User: The target is a YqcC-like domain-containing protein from Erwiniaceae: MSREQQIQERLLAIESLLKQAGLWQSVAPNSEAFTSTEPFCLDTMTPLQWLQWVFLPRMQALLDAAAPLPVALAIGPYYEVWLEGEIPERAALLHRLNAFDQLFESPN

The starting antibody Fv, numbered sequentially along its heavy (H:) and light (L:) chains, is: VH: QVQLVQSGAEVKKPGASVKVSCKAFGYTFTDHSIHWVRQAPGQGLEWVGWILPKNGFTKYAQKFQGRVTMTRDTSISTAYMELSRLRSDDTAVYYCARLDYDFYILYLDVWGQGTMVTVSS VL: DIQMTQSPSSVSASVGDRVTIACRASQDLGVGLNWYQQRPGKAPQLLIYAASTLQSGVPSRFSGSGSGTDFTLTINSLQPEDFATYYCQQQNGLFSTFGGGTKLEIK

Backbone model:
């Protein structure tokens, strides 16, 4: 399986989990939230908003355009901290985010 | 050329406050957070906190919560760190550093020269 | 809270030697681990980010490896200018944690 196919499968796994858990939102953040210059839009979005409305679409757009993929990426550490309090899906979500990060552990 | 230039050395008594400045050159000041890191003599690096120049949002290490205030003046591309109720163990070099990132990997790519703050009786 | 443990705390080596410095994190960082070099009397400088990516201008004798909790900085063919203290660091979007540092002394 190609790296691009593995990335696509893991993006779908994250999306499916969010939908199954009732965490997938139908209403986007307002347009000003997307103008953030901060990593994770941490001044304008919740971590779950950023995941659904920024990260997943951005990675999908790179795949769809056959554009260069990032050399390195690690989002699991952000969610490890931000998912304080126990949501039932915390472990499952972190597992999928860490699995996604693993595809970026070999920079070449 | 991206550069951070800090204010000069300070000598303070216990109980006083100090305010260190960090002026940014060569990039859009409001596009990057500024982090503050200190280093006591002969010791390692200790993260103090960060400020987002665009909106003034801050995050402080728990150890400094209630004693540190970070501010900025975007008209002169300058960040400030003020530490109050100084103790002798606050003696350190205080660095400012710019945060940059590449697809959500975050790092401090440019550092100021450091400001020595000495707290003594 | 995230703890970063570096080892050794100091090392003495000769020009041309291969030196390895370790950093262990108390939680999984993926590749989100950076290395900084601090020469005596100078500010730290970014050396490596994302565990293994060299910052522009860093000589190829430096390399980084590892993921998760265990990371290594290696200097192949040590040069006199490599006399410095090296720090690992994580930054998770909220806070930074630095390792305790490793002082490299050249014989």
């Amino acid at each position: 399986m190609s790296r691009e196919q593995q990335i696509q499968e893991r993006l779908l796994a994250i999306e499916s989990l969010l939908k199954q858990a009732g965490l997938w939102q139908s209403v986007a953040p307002n347009s000003e939230a997307f103008t953030s210059t901060e990593p994770f839009c941490l001044d304008t979005m919740t971590p779950l908003q950023w995941l659904q409305w920024v990260f997943l679409p951005r990675m999908q757009a790179l795949l769809d355009a056959a554009a260069p993929l990032p050399v390195a990426l690690a989002i699991g550490p952000y969610y490890e901290v931000w998912l304080e309090g126990e949501i039932p899906e915390r472990a499952a979500l972190l597992h999928r985010l860490n699995a996604f990060d693993q595809l970026f552990e070999s920079p070449n | 050329q991206v550069q951070l230039v800090q204010s000069g050395a300070e000598v303070k008594k216990p109980g006083a406050s100090v305010k260190v400045s960090c002026k940014a050159f060569g990039y859009t000041f409001t596009d990057h957070s500024i982090h503050w890191v200190r280093q006591a003599p002969g010791q390692g690096l200790e993260w103090v906190g960060w400020i987002l120049p665009k909106n003034g949002f801050t995050k402080y290490a728990q150890k400094f919560q209630g004693r540190v205030t970070m501010t900025r003046d975007t008209s002169i591309s300058t960040a400030y760190m003020e530490l109050s109720r100084l103790r002798s163990d606050d003696t350190a070099v205080y660095y400012c550093a710019r945060l940059d990132y590449d697809f959500y990997i975050l790092y401090l790519d440019v550092w100021g020269q450091g400001t020595m703050v000495t707290v003594s009786s | 809270d995230i703890q970063m443990t570096q080892s050794p705390s100091s090392v003495s080596a000769s020009v041309g030697d291969r030196v390895t410095i370790a950093c262990r994190a108390s939680q999984d960082l993926g590749v989100g681990l950076n290395w900084y070099q601090q020469r005596p009397g100078k500010a730290p400088q970014l050396l490596i980010y994302a565990a293994s990516t060299l910052q522009s201008g860093v000589p190829s004798r430096f390399s980084g490896s590892g993921s998760g909790t265990d990371f290594t900085l290696t200097i192949n063919s040590l040069q006199p200018e490599d006399f410095a203290t090296y720090y690992c660091q994580q930054q998770n979007g909220l806070f930074s944690t630095f390792g305790g540092g490793t002082k490299l002394e050249i014989k």

All structures and effects on binding here are computed estimates, untested by experiment.

What does L:V31W do?

Model: It is predicted to be deleterious. L:V31, in CDR-L1, rests against target E105, and with tryptophan there the antibody has no reliably modeled position on the target. The indole may be too bulky for the space valine occupies. The starting design remains the running best.

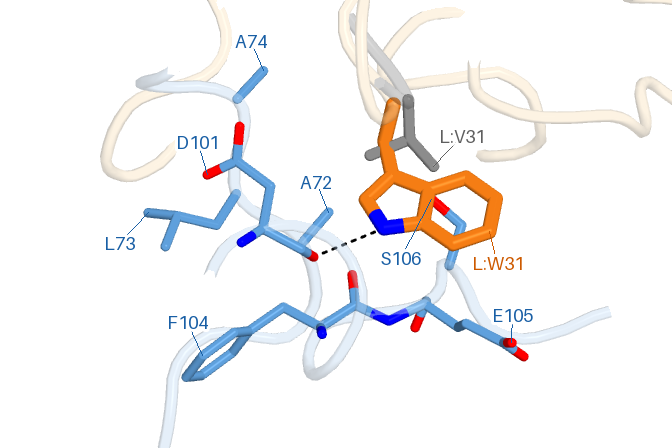
L:V31W near target A72, A74 and E105, with the old side chain in gray, the new one in orange and target residues in blue. In every panel, a dashed line is a polar contact in that particular model; some don't hold up in repeat predictions, and the text doesn't count them.

User: What about L:N92F, in CDR-L3?

Model: This step is a predicted loss. The asparagine lies against target P77, whereas the phenylalanine variant gives no dependable complex. Aromatic rings often stack well on proline, but this one may be too large or rigid to fit here.

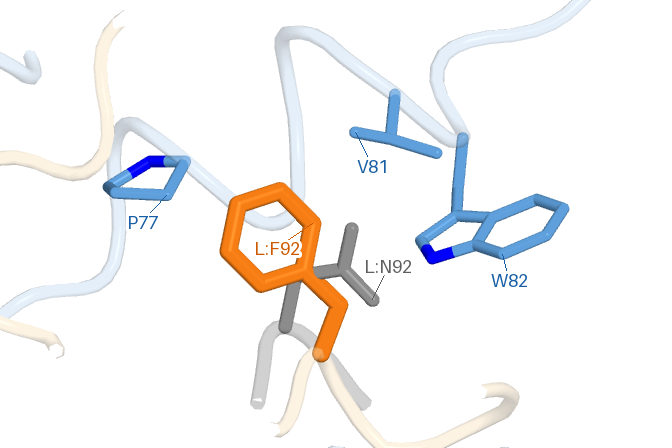
L:N92F beside target P77, V81 and W82.

User: How does H:D100G fare?

Model: The mutation is predicted to be deleterious. H:D100, in CDR-H3, has no consistent contact with the target, and the variant's placement is uncertain, so contacts do not explain the result. Glycine might loosen a loop that aspartate helps to shape.

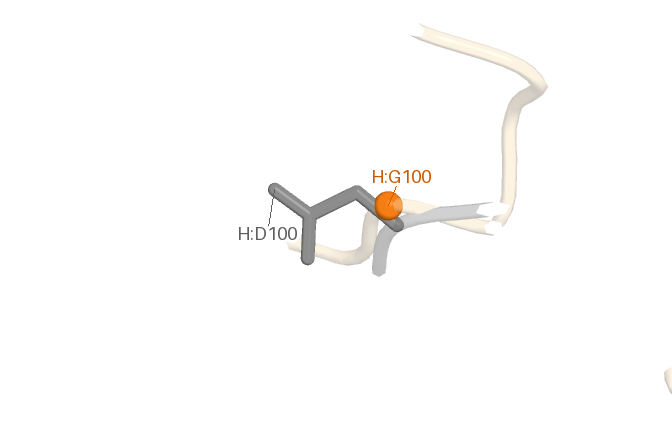
H:D100G, with no target residue close enough to be drawn.

User: And H:K54S, in CDR-H2?

Model: A loss is predicted, so the starting design stays. The lysine only grazes target T35 and T37, yet serine leaves the complex poorly defined. Target E38 and D43 are nearby, so the positive charge may suit this acidic patch.

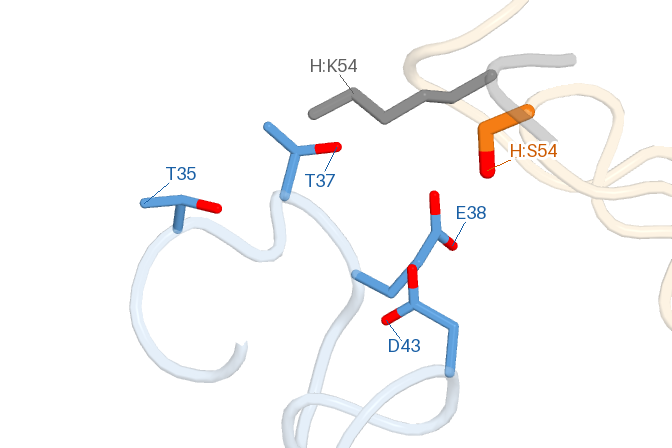
H:K54S near target T35, T37, E38 and D43.

User: What happens with L:N92Q?

Model: It brings a large predicted gain and becomes the running best. Glutamine keeps the contact with target P77 and adds a hydrogen bond to the backbone of target A74, while its own backbone bonds to that of target Y78. One extra methylene plausibly lets the amide reach a partner that asparagine cannot.

Elsewhere, H:L52 meets target L42, H:K59 meets target W82 and H:L99 meets target P39, while L:L94 leaves target V81.

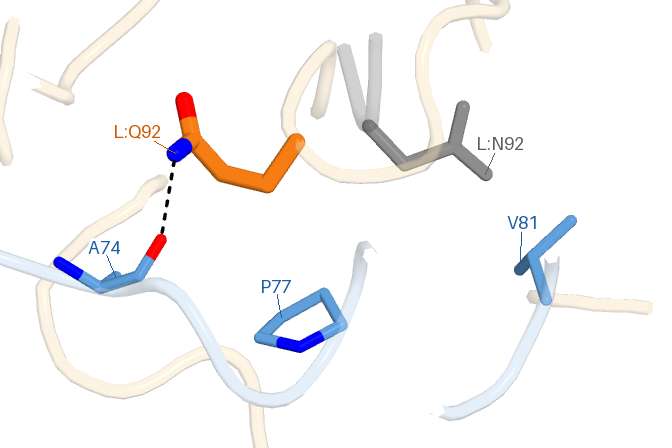
L:N92Q with target A74, P77 and V81.

User: On that background, what does H:L52Y do?

Model: It is predicted to be strongly deleterious. This CDR-H2 leucine sits against target E38 and L42, and the tyrosine variant cannot be placed with confidence. The longer, rigid side chain probably crowds a surface that leucine already fits.

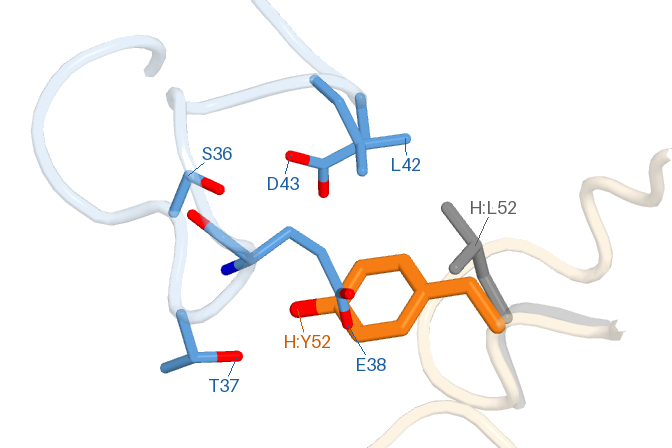
H:L52Y laid onto the earlier design's pose, near target E38, L42 and D43.

User: What is the effect of L:G32I?

Model: The predicted loss is large. L:G32, in CDR-L1, just brushes target A74, and no trustworthy arrangement emerges with isoleucine. There may be too little room for a bulky, beta-branched side chain.

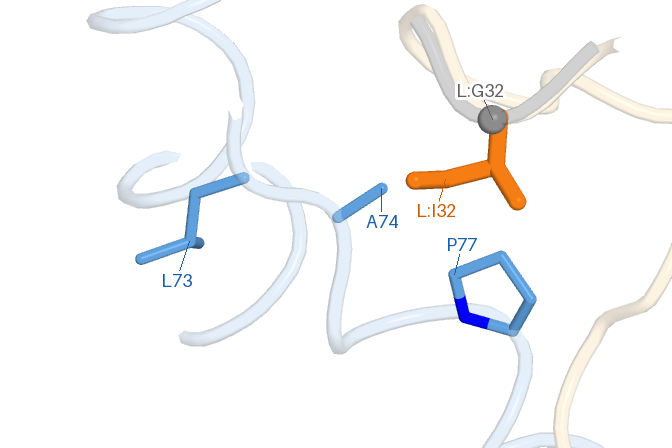
L:G32I laid onto the earlier design's pose, beside target L73, A74 and P77.

User: How about H:Y104I, in CDR-H3?

Model: This mutation is predicted to be highly deleterious. The tyrosine nestles among target W50, F55, L73 and I75 and hydrogen-bonds to target R58. With isoleucine, the binding mode is unresolved. Hydrophobicity alone seems insufficient: the site appears to suit a ring among its nonpolar residues, together with a hydroxyl for polar contact.

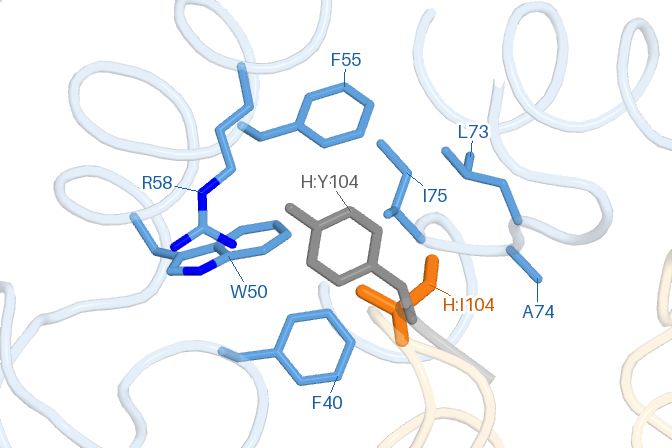
H:Y104I among target W50, F55, R58, L73 and I75.

User: And next door, H:I105F?

Model: That step gives a large predicted loss. Isoleucine lies along target A72, L73 and A74, while phenylalanine yields no convincing complex. This stretch of target loop may sit too close to accommodate a ring.

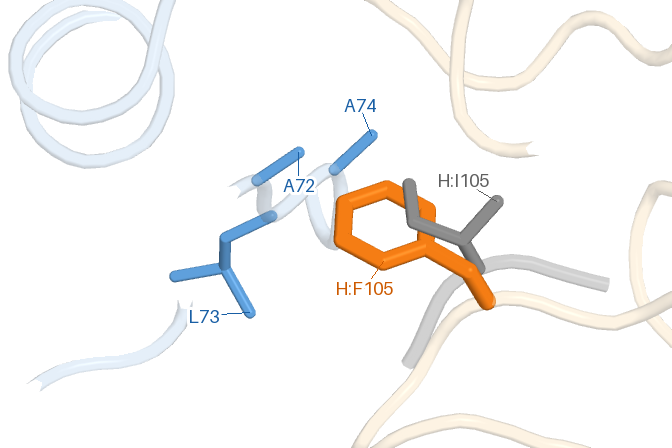
H:I105F alongside target A72, L73 and A74.

User: What does L:G30L do?

Model: It is predicted to be strongly deleterious. This CDR-L1 glycine makes only glancing contact with target E105, and the leucine variant has no well-defined position. Leucine could crowd the interface, or the loop may need a backbone shape that glycine adopts more easily.

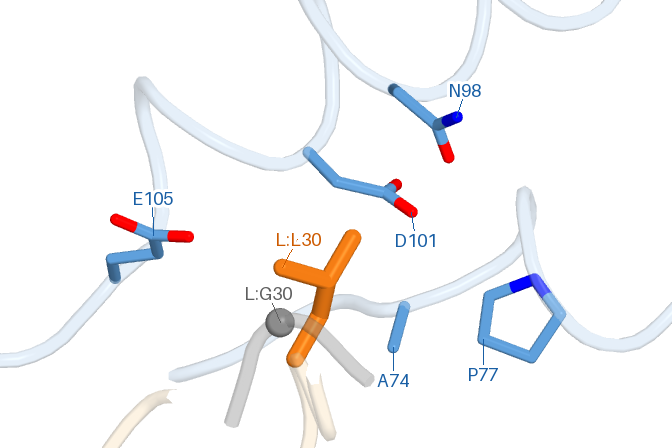
L:G30L near target A74, P77, D101 and E105.

User: What comes of L:Q92I?

Model: A large loss is predicted, leaving L:N92Q as the running best. Isoleucine still touches target P77, adds target V81 and bonds through its backbone to target W82. However, the hydrogen bonds to target A74 and Y78 disappear. H:W50 and H:L52 also lose target L42, and H:L99 loses target P39.

Taken with asparagine and phenylalanine, this suggests that the position favors a side chain combining reach, flexibility and a polar tip.

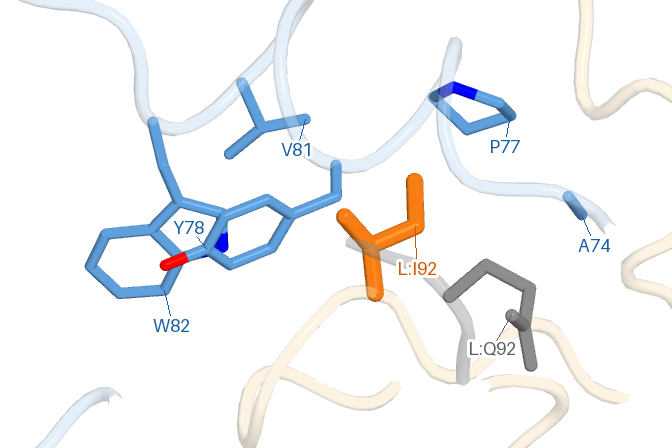
L:Q92I with target A74, P77, Y78, V81 and W82.

User: How does L:G93P compare?

Model: It is predicted to be beneficial, and the running best becomes L:N92Q/L:G93P. The CDR-L3 glycine's backbone hydrogen bond to target W82 gives way to proline packing against target F40, L42 and Y78. The ring offers nonpolar surface to a hydrophobic patch and may also stiffen the loop.

H:K54 gains a salt bridge with target D43, L:Q27 meets target E80, and L:Q92 hydrogen-bonds to the backbone of target P77. Contacts lapse between H:L52 and target L42, H:L99 and target P39, and L:V31 and target A72.

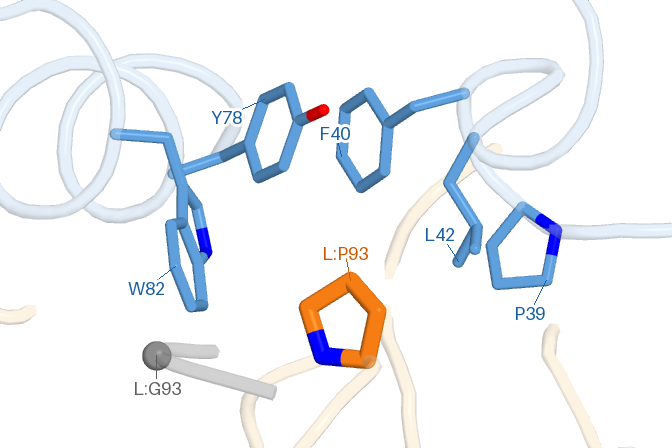
L:G93P, with the old binder laid onto the new pose, near target F40, L42, Y78 and W82.

User: What about L:G32A?

Model: The predicted gain is large, and the mutation joins the running best. Glycine skims target A74, and alanine only lightly touches target A74 and Y78, so local contacts hardly explain the size of the effect. A methyl group may steady the loop or fill a gap too small for isoleucine.

The heavy chain's contacts shift too. The H:T30 backbone hydrogen-bonds to target T37, H:W50 meets target E38, and H:K54 trades its salt bridge for a hydrogen bond to the backbone of target T35. H:Y101 loses its bond to target T37 and its contact with target E38.

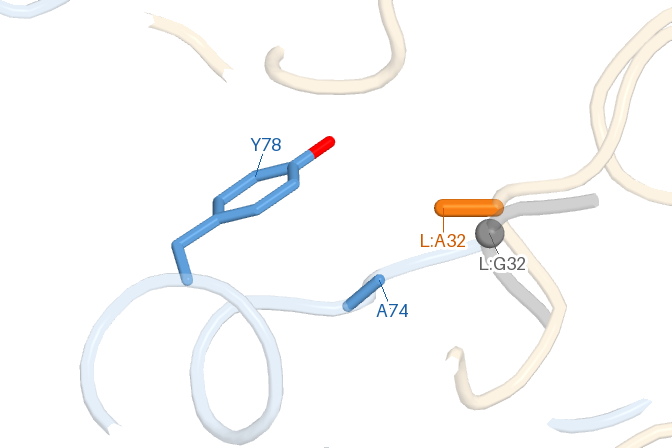
L:G32A beside target A74 and Y78.

User: What does L:L94M change?

Model: It is predicted to be deleterious and is not kept. In CDR-L3, methionine retains leucine's contact with target L42 and also reaches target W82. H:K59 gains target W82, H:I105 gains target A74, and H:Y101 recovers its bond to target T37. Against that, the H:T30, H:W50 and H:K54 contacts acquired in the previous step vanish. That trade, or methionine's greater flexibility, may outweigh the added packing.

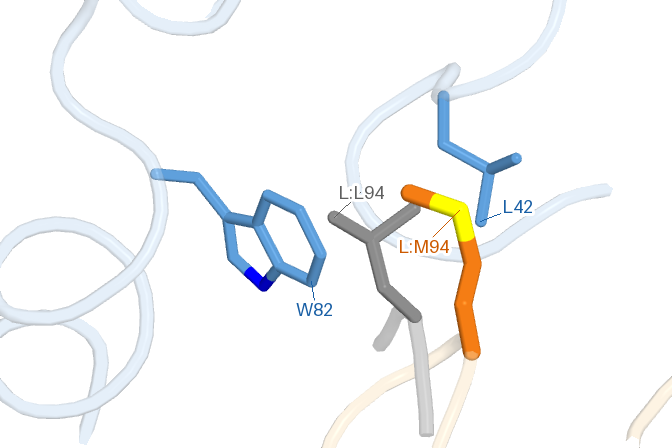
L:L94M next to target L42 and W82.

User: And L:L29F?

Model: This step is a large predicted loss, so the running best stands. Both side chains make only faint contact with target A74 and P77, which leaves the result unexplained locally. The ring may reshape CDR-L1 and shift how the antibody sits. H:T30, H:W50 and H:L52 lose target T37, E38 and D43, respectively, although H:K54 and H:Y101 gain hydrogen bonds to target T37 and H:Y104 meets target L73.

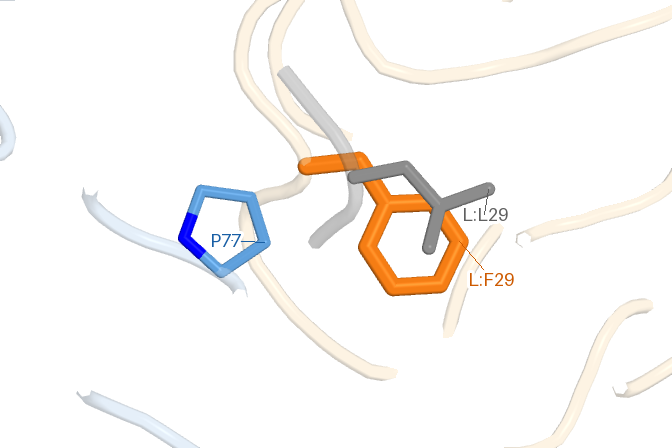
L:L29F near target P77.

User: Which design is best overall?

Model: L:G32A/L:N92Q/L:G93P, a large predicted gain over the start: VH: QVQLVQSGAEVKKPGASVKVSCKAFGYTFTDHSIHWVRQAPGQGLEWVGWILPKNGFTKYAQKFQGRVTMTRDTSISTAYMELSRLRSDDTAVYYCARLDYDFYILYLDVWGQGTMVTVSS VL: DIQMTQSPSSVSASVGDRVTIACRASQDLGVALNWYQQRPGKAPQLLIYAASTLQSGVPSRFSGSGSGTDFTLTINSLQPEDFATYYCQQQQPLFSTFGGGTKLEIK

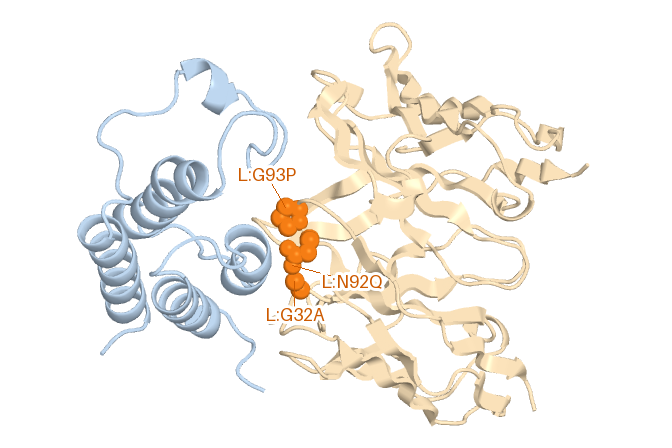
The whole final complex, with the target in pale blue, the binder in pale orange and the side chains of L:G32A/L:N92Q/L:G93P as orange spheres.

User: What does this target want from a binder?

Model: The predictions favor an aromatic and aliphatic CDR-H3 against the target's hydrophobic surface. In the best design, H:Y104 contacts target P39, F40, W50 and F55 and hydrogen-bonds to target R58 and, through its backbone, Y78. H:F103 covers target R58, M59, L62, P70 and L73, while H:I105 follows target A72 and L73. In CDR-H2, H:W50, H:L52 and H:F57 pack along the target loop bearing E38, L42 and D43, with H:K54 and H:N55 supplying hydrogen bonds.

In the light chain, they favor small alanine at L:32, proline at L:93 against target F40, Y78 and W82, and leucine at L:94 against target L42. Glutamine is preferred at L:92, although in the best design it rests against target Y78 and V81 without its earlier hydrogen bonds, so those may not be its whole contribution.

The predictions disfavor bulky replacements from L:29 to L:32, aromatic rings at H:52, H:105 and L:92, and isoleucine at H:104 or L:92. They also argue for keeping H:D100 despite its lack of steady target contact. Where a change is predicted to help, it adds only a little side-chain volume.